A lysine just beyond a pair of cysteines marks the site studied here on the bacterial large ribosomal subunit protein uL24. The binder is an antibody Fv, numbered sequentially along each chain. All structures, and all verdicts on whether a swap helps or harms binding, are computed rather than measured.

Target sequence: MKMYRIRKDDKVMVIAGKDAGKIGKVLKILRKKDRVLVEKTNMVKRHMRPNPYAQQPGGIVEKEMPIHVSNVMVVCSACGKATRVGYKTIESEGKEKKVRFCKKCNEVME

Starting binder: VH: EVKLQQSGAELVKPGASVKLSCTASGFDVFKHLIHWVKQRPGQGLEWIGRILALIEDVKYDPKFQGKATITVDMYSNIAYLRLTSLTSEDTAVYYCGRLDVDDDSDLWGAGTTVTVSS VL: DIELTQSPSSVPVTLGESVSISCRSSTSLLLSNGNSFLYWFLQRPGQSPQLLIYYVSNRFSGVSDRFSGSGSGTDFTLRISRVEAGDFGVYYCLQRNRGIYTFGSGTKLEIK

Modelled complex:
Amino acid sequence: MKMYRIRKDDKVMVIAGKDAGKIGKVLKILRKKDRVLVEKTNMVKRHMRPNPYAQQPGGIVEKEMPIHVSNVMVVCSACGKATRVGYKTIESEGKEKKVRFCKKCNEVME
Amino acid sequence: EVKLQQSGAELVKPGASVKLSCTASGFDVFKHLIHWVKQRPGQGLEWIGRILALIEDVKYDPKFQGKATITVDMYSNIAYLRLTSLTSEDTAVYYCGRLDVDDDSDLWGAGTTVTVSS
Amino acid sequence: DIELTQSPSSVPVTLGESVSISCRSSTSLLLSNGNSFLYWFLQRPGQSPQLLIYYVSNRFSGVSDRFSGSGSGTDFTLRISRVEAGDFGVYYCLQRNRGIYTFGSGTKLEIK
Repeated sequence: MKMYRIRKDDKVMVIAGKDAGKIGKVLKILRKKDRVLVEKTNMVKRHMRPNPYAQQPGGIVEKEMPIHVSNVMVVCSACGKATRVGYKTIESEGKEKKVRFCKKCNEVME
Repeated sequence: EVKLQQSGAELVKPGASVKLSCTASGFDVFKHLIHWVKQRPGQGLEWIGRILALIEDVKYDPKFQGKATITVDMYSNIAYLRLTSLTSEDTAVYYCGRLDVDDDSDLWGAGTTVTVSS
Repeated sequence: DIELTQSPSSVPVTLGESVSISCRSSTSLLLSNGNSFLYWFLQRPGQSPQLLIYYVSNRFSGVSDRFSGSGSGTDFTLRISRVEAGDFGVYYCLQRNRGIYTFGSGTKLEIK
């Protein structure tokens, strides 16, 4: 599996479009489409039909729509800046491990 | 003018809690790493922790886990340090600071003295 | 947990002398780019800390070139040339690793 620069639970900044500058947590990664769902970002309103079997009365709900990965940047928790990530191999517990690092401050990112 | 203004001295009883404030002027506190540092009388500096409120990320030195809580009020632009279950070991000066060399920032409050009654 | 041990704990110095202060880390601070998040601070009596050196050897804005930092991995040094009256106080190294910071034990620079 290739290392993806964005992971679930990352905090990301939207860098383009109507939500530019907003920060949110990555809820889901849609790898086949190169898109991510970001909490409370790229919101749309959907009209949900009533579902009596699930006791759902229906109505208007807000949902996150996918954002292309090229339109977000990870926020580094060590330096606080939106950043691109690099990759390097480090030795951990006697084994080589490939990790992300912040290209702005060079801190290893979990 | 960019500065951090800390609240005044606190005299508190053992077992109580105290909440210290650090008010930012000239910048948005929630966008930056804000540190808290402890210094007991005649002793060295101890890093307590820091907050990056923008991403809801807070980190503590393990020695202060359970003792200290760092928060930010984005509306008032104030960072807080709450200390609980106070003992004489908590008698110290507490500094808040913004350290970001890439933004040419080395900014510290004047410190708040907390005295836990003997 | 990373510990920073400074030596000496105290050093008396005559004005105009040069002095070196050591900071030793319990764990290597080496980053992917060969540098380290290692800082030096001065705290003058009754004052807040002030930054002198960041990333091992870079002087912060307005800091005299009499201050220089060096080192790598676990061993770091602050050198103060031609000590002046404003240089007396306590010097601390500070490290950052994965967003967690640790101060060194401190070195007091005293007038002899």

The lysine, target Lys81, initially forms salt bridges with heavy-chain Asp100 and Asp103. Heavy-chain CDR-H2 covers the target from Lys11 and Ile23 to Ser77 and Gly80, while the light chain meets the loop around target Glu107. Each mutant is compared with the parent, the best design so far.

Once heavy-chain aspartate 102 to glutamate and light-chain glycine 99 to asparagine are introduced, the antibody becomes a tighter binder in the model. In CDR-H3, Asp102 only grazes target Lys81, whereas the longer glutamate rests against target Cys105. In CDR-L3, Asn99 adds a side chain that hydrogen-bonds to target Ser77 and lies against Ala78. Light-chain Arg96 loses its packing on target Ala78, and light-chain Arg98 its backbone hydrogen bond to target Glu107. Added reach plausibly outweighs these losses, and both swaps enter the parent.

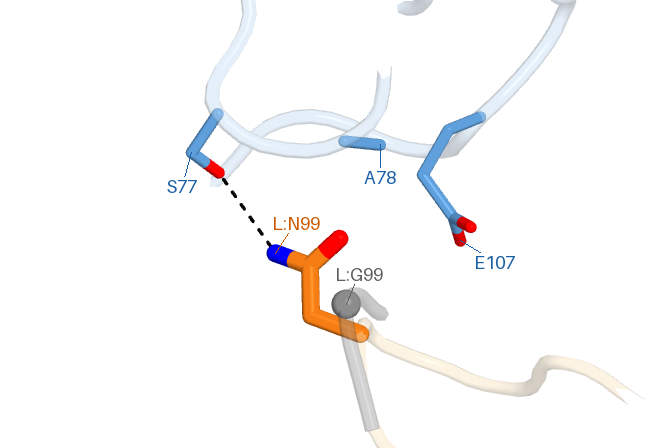
Light-chain glycine 99 to asparagine beside target Ser77, Ala78 and Glu107, with the old side chain gray, the new one orange and target residues blue. Only one of the repeated predictions is pictured each time, with dashes for its possible hydrogen bonds; the text goes by what most predictions agree on, which may be fewer bonds.

In the heavy-chain phenylalanine 30 to threonine mutant, the predicted interaction is preserved. Neither residue makes lasting contact with the target from this CDR-H1 position, so the ring appears dispensable. The parent is retained.

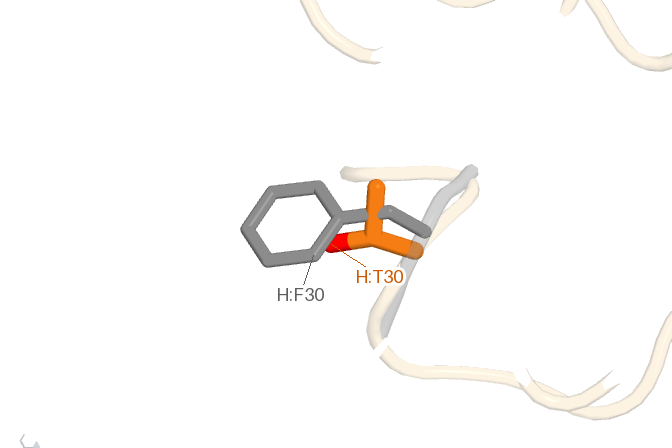
Heavy-chain phenylalanine 30 to threonine, with no target residue near enough to draw.

Relative to the parent, heavy-chain histidine 32 to tyrosine with light-chain asparagine 97 to phenylalanine gives a better predicted binder. Tyr32 in CDR-H1 brushes target Lys81, with which histidine has no stable contact, and position 97 in CDR-L3 stays clear of the target either way. The contacts hardly explain the gain. Both swaps are carried forward.

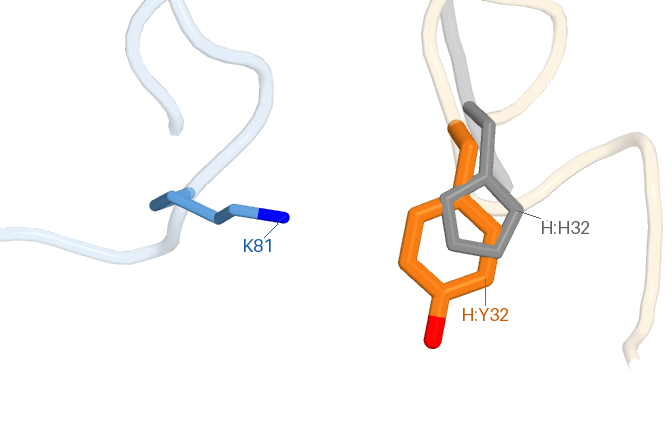
Heavy-chain histidine 32 to tyrosine near target Lys81.

Heavy-chain alanine 53 to leucine with heavy-chain serine 105 to valine leaves computed binding essentially unchanged. These positions, in CDR-H2 and CDR-H3, do not engage the target before or after, although neighboring heavy-chain Leu52 stops packing against target Gly80. Neither swap is kept.

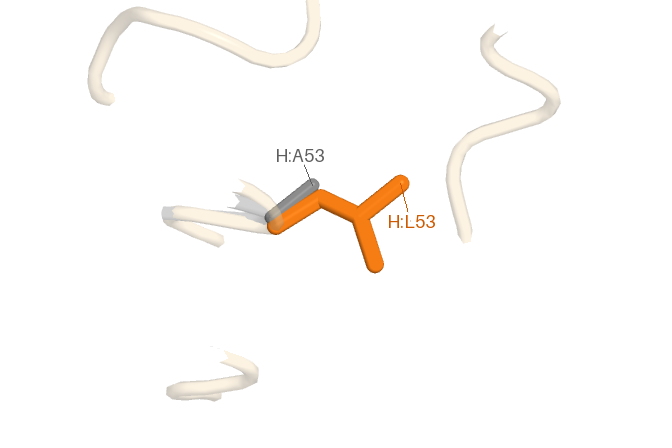
Heavy-chain alanine 53 to leucine, with no target residue within drawing range.

With heavy-chain arginine 50 to glycine and light-chain arginine 96 to isoleucine in place, the antibody is predicted to bind far more weakly. In the parent, Arg50 in CDR-H2 hydrogen-bonds to the backbone of target Ser77, and Arg96 in CDR-L3 forms a salt bridge with target Glu107. Neither replacement side chain can do this, and the mutant has no reliable pose.

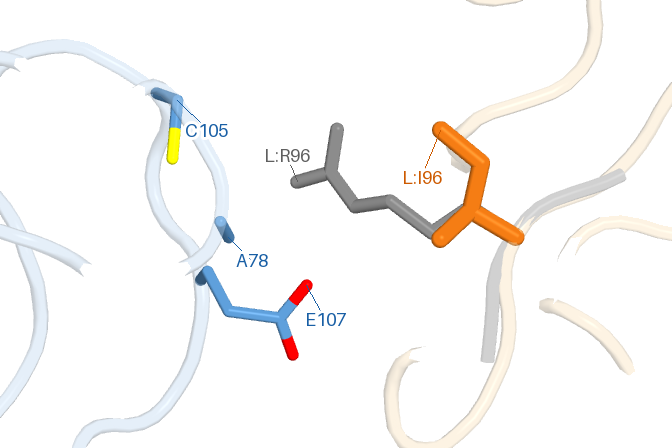
Light-chain arginine 96 to isoleucine, overlaid on the parent's pose, with target Ala78, Cys105 and Glu107.

In the mutant combining heavy-chain leucine 33 to methionine and light-chain arginine 96 to tyrosine, the modelled interaction is greatly weakened. Leu33 in CDR-H1 normally sits against target Cys79, and tyrosine lacks the charge to pair with target Glu107. No dependable pose emerges. Two mutants now implicate Arg96, though neither isolates it.

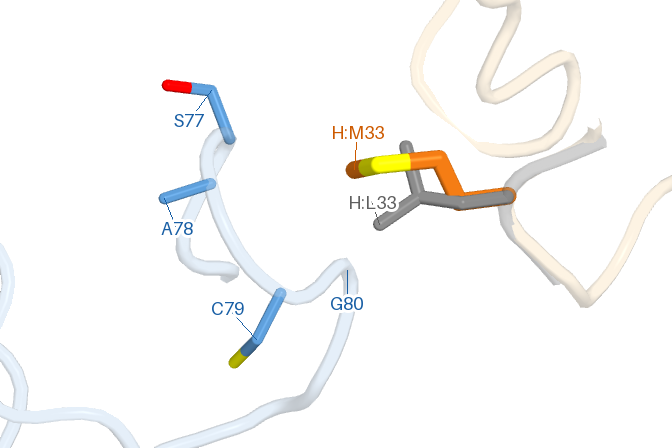
Heavy-chain leucine 33 to methionine beside target Ser77, Ala78, Cys79 and Gly80.

Compared with the parent, heavy-chain isoleucine 55 to leucine with light-chain phenylalanine 37 to leucine yields a much poorer predicted binder. Leu55 in CDR-H2 keeps the backbone hydrogen bond to target Lys11 and the packing on Lys11, Val75 and Ser77. Leu37 in CDR-L1, however, only skims target Cys105 and Glu107, which the ring covers. The lost ring is the likelier cause, and new hydrogen bonds from light-chain Asn33 and Arg98 do not compensate.

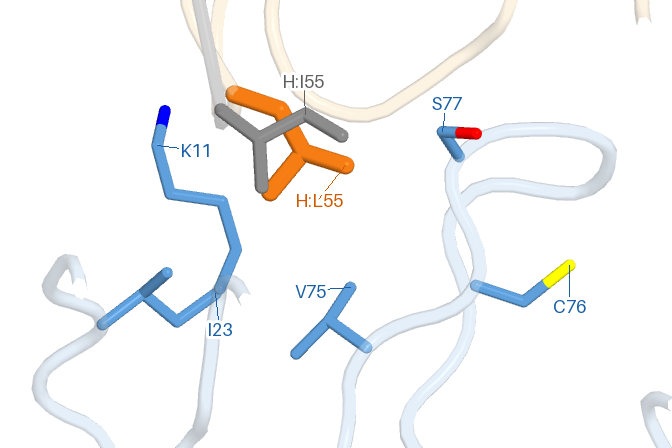
Heavy-chain isoleucine 55 to leucine among target Lys11, Ile23, Val75, Cys76 and Ser77.

Light-chain leucine 30 to valine strengthens predicted binding. Neither residue holds a contact with the target, so the effect is presumably indirect, perhaps through the shape of CDR-L1. The mutant becomes the parent. In its model, light-chain Asn33 hydrogen-bonds to target Lys88 and Asn106, and heavy-chain Glu102 lies against target Cys79, Lys81 and Cys105.

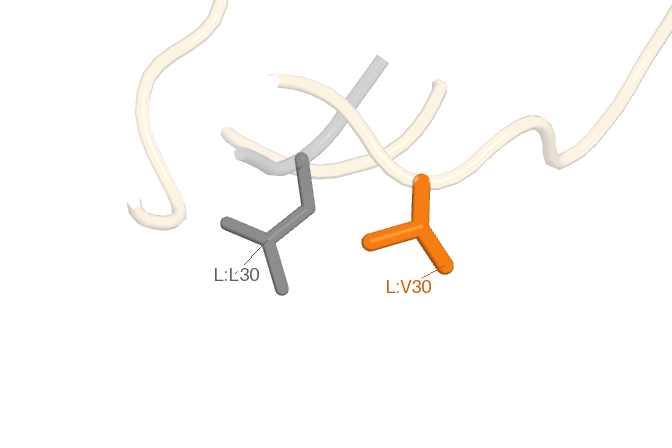
Light-chain leucine 30 to valine, with the earlier binder overlaid on the new pose and no target residue near enough to draw.

Once heavy-chain tyrosine 32 to arginine and light-chain asparagine 99 to glutamine are introduced, the antibody is expected to bind more weakly. Gln99 retains the hydrogen bond to target Ser77 and the packing on Ala78, but Arg32 puts a positive charge near target Lys81. Repulsion may contribute, although heavy-chain Arg98 moves away from that lysine. Heavy-chain Glu102 also loses target Cys79, and light-chain Asn33 its backbone bond to target Lys88.

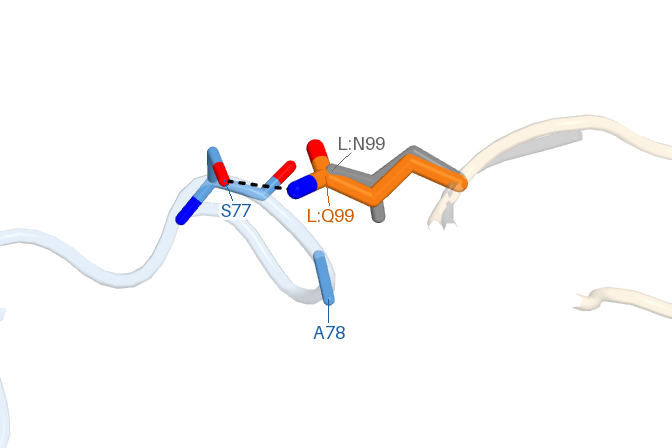
Light-chain asparagine 99 to glutamine beside target Ser77 and Ala78.

In the heavy-chain leucine 52 to glutamate mutant, the computed interaction is severely weakened. Leu52 in CDR-H2 lies against target Gly80, where the absence of a side chain lets a nonpolar group approach the backbone. A carboxylate is probably costly to bury there, and the mutant cannot be placed with confidence.

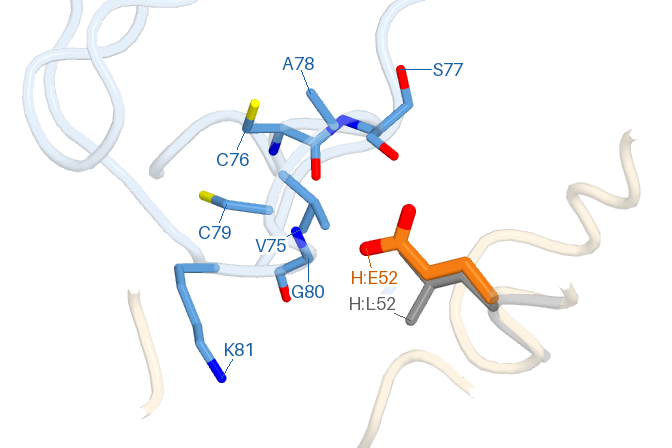
Heavy-chain leucine 52 to glutamate, overlaid on the parent's pose, with target Val75 through Lys81.

Relative to the parent, heavy-chain aspartate 100 to asparagine with heavy-chain glutamate 102 to asparagine makes a far poorer binder in the model. The salt bridge from position 100 to target Lys81 fades to a glancing contact, as does the packing of position 102 on target Cys79, Lys81 and Cys105. Lost charge and lost reach may both matter, despite new packing by heavy-chain Leu52 and Val101.

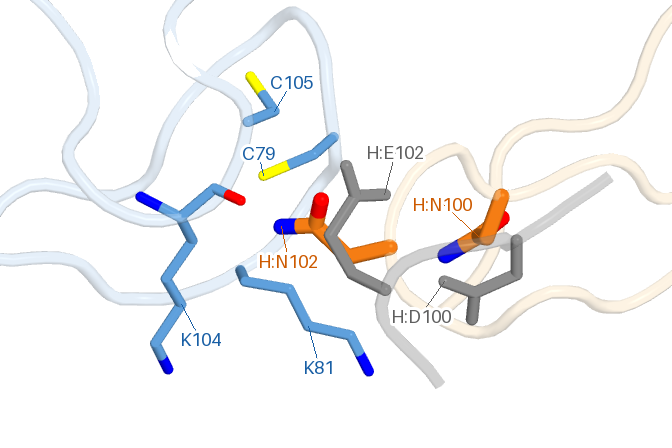
Heavy-chain aspartate 100 to asparagine and glutamate 102 to asparagine near target Cys79, Lys81, Lys104 and Cys105.

Heavy-chain leucine 52 to glutamate with heavy-chain leucine 54 to isoleucine sharply weakens predicted binding. The parent's leucines rest on target Gly80 and Ile23, respectively, while the mutant has no trustworthy pose. Glu52 alone does comparable damage, so little can be learned about Ile54.

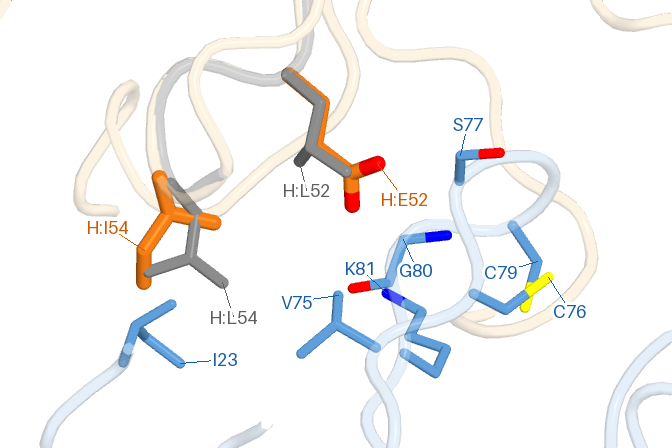
Heavy-chain leucine 52 to glutamate and leucine 54 to isoleucine, overlaid on the parent's pose, with target Ile23, Val75 to Ser77 and Cys79 to Lys81.

When heavy-chain leucine 52 to serine is introduced, the antibody becomes a much weaker predicted binder. The small polar side chain loses contact with target Gly80, and heavy-chain Glu102 slips off target Cys79. Serine is neutral, so charge alone cannot explain the sensitivity of this position.

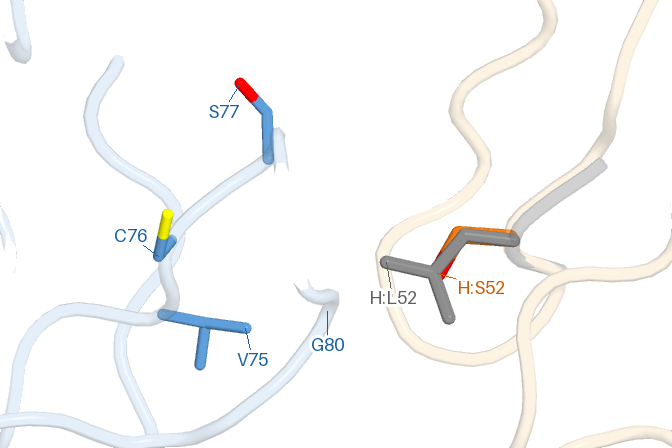
Heavy-chain leucine 52 to serine beside target Val75, Cys76, Ser77 and Gly80.

In the mutant carrying light-chain phenylalanine 37 to histidine and light-chain asparagine 99 to glycine, the modelled interaction is weakened. His37 still lies against target Glu107 and hydrogen-bonds to the Cys105 backbone, but Gly99 gives up the bond to target Ser77. The pose shifts, bringing light-chain Leu31 and Ser32 against the target while breaking the salt bridge between heavy-chain Asp103 and target Lys81. Either swap could be responsible.

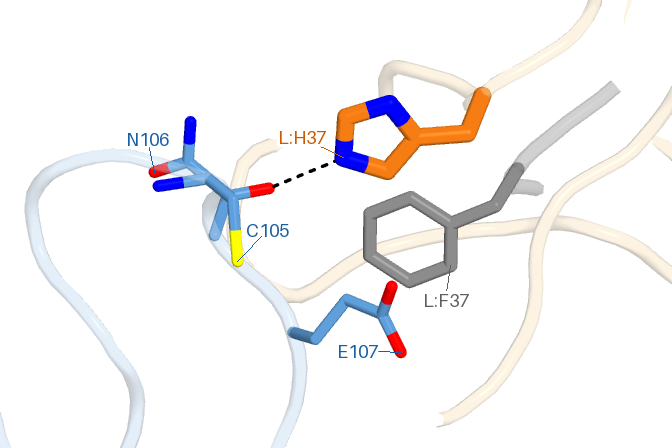
Light-chain phenylalanine 37 to histidine beside target Cys105, Asn106 and Glu107.

Against the parent, heavy-chain glutamate 102 to aspartate produces a far poorer predicted binder. The charge is the same, but the shorter side chain no longer packs against target Cys79, Lys81 and Cys105, and merely brushes the lysine. This isolated reversal suggests that length matters here, as the similarly short asparagine also implies.

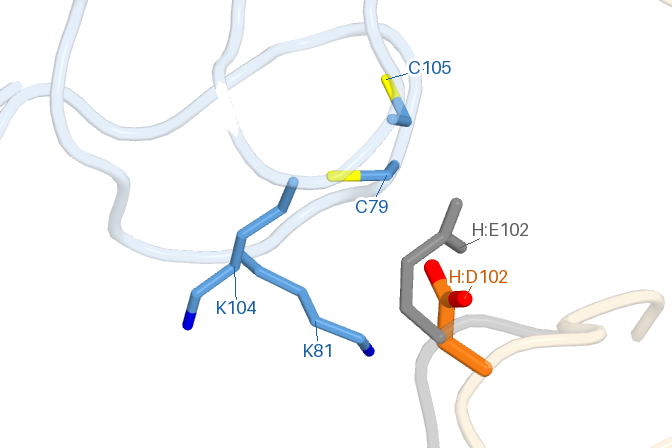
Heavy-chain glutamate 102 to aspartate near target Cys79, Lys81, Lys104 and Cys105.

Heavy-chain aspartate 57 to lysine with heavy-chain aspartate 103 to alanine greatly weakens computed binding. Asp57 in CDR-H2 only skims target Ser77, whereas Asp103 forms a salt bridge with target Lys81. The mutant has no reliable pose. Both the lost bridge and the added positive charge facing a lysine-rich target are plausible causes.

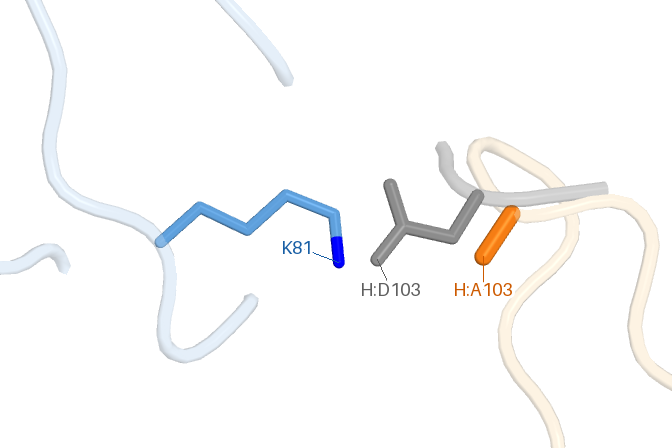
Heavy-chain aspartate 103 to alanine near target Lys81.

Once heavy-chain leucine 52 to glutamine is introduced, predicted binding is far weaker. Glutamine still packs against target Gly80, yet heavy-chain Glu102 loses target Cys79 and light-chain Asn33 its backbone bond to target Lys88. Together with glutamate and serine, this suggests that the position needs a nonpolar side chain, and that simply reaching Gly80 is insufficient.

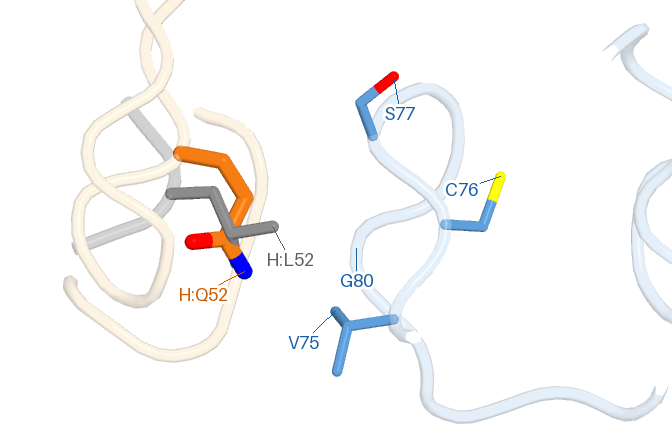
Heavy-chain leucine 52 to glutamine beside target Val75, Cys76, Ser77 and Gly80.

The best design overall carries heavy-chain Tyr32 and Glu102 with light-chain Val30, Phe97 and Asn99. It has a confidently modelled interface and is predicted to bind far better than the starting antibody.

Final binder: VH: EVKLQQSGAELVKPGASVKLSCTASGFDVFKYLIHWVKQRPGQGLEWIGRILALIEDVKYDPKFQGKATITVDMYSNIAYLRLTSLTSEDTAVYYCGRLDVEDDSDLWGAGTTVTVSS VL: DIELTQSPSSVPVTLGESVSISCRSSTSLVLSNGNSFLYWFLQRPGQSPQLLIYYVSNRFSGVSDRFSGSGSGTDFTLRISRVEAGDFGVYYCLQRFRNIYTFGSGTKLEIK

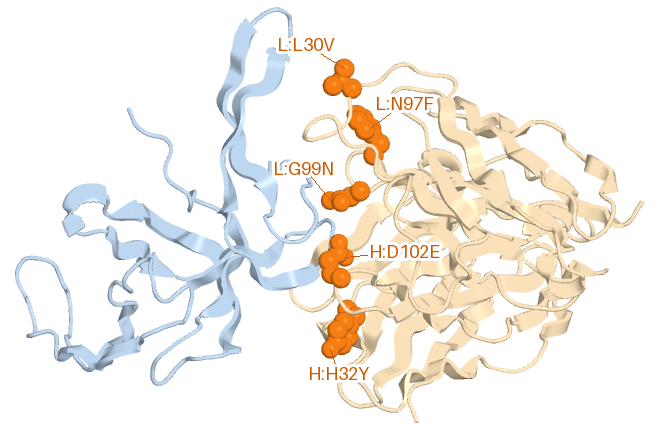
The final complex, with the target pale blue, the binder pale orange and side chains that differ from the start as orange spheres.

Against this target, the predictions favor an acidic CDR-H3 around Lys81, with aspartates at heavy-chain positions 100 and 103 and, most clearly, a glutamate at 102 long enough to reach the target cysteines. They also favor nonpolar leucine at heavy-chain 52, over target Gly80.

Support for other positions comes only from paired swaps. It points to heavy-chain Arg50 and light-chain Asn99 as hydrogen-bond partners for target Ser77, light-chain Arg96 as the countercharge to target Glu107, and a phenylalanine ring at light-chain 37. Heavy-chain Leu33, Leu54 and Ile55 supply further nonpolar packing, and heavy-chain Glu56 pairs with target Lys11, though their individual contributions are untested. The changes to avoid are polar residues at heavy-chain 52, shorter side chains at heavy-chain 102 and, probably, lost salt bridges or added positive charge near target Lys81.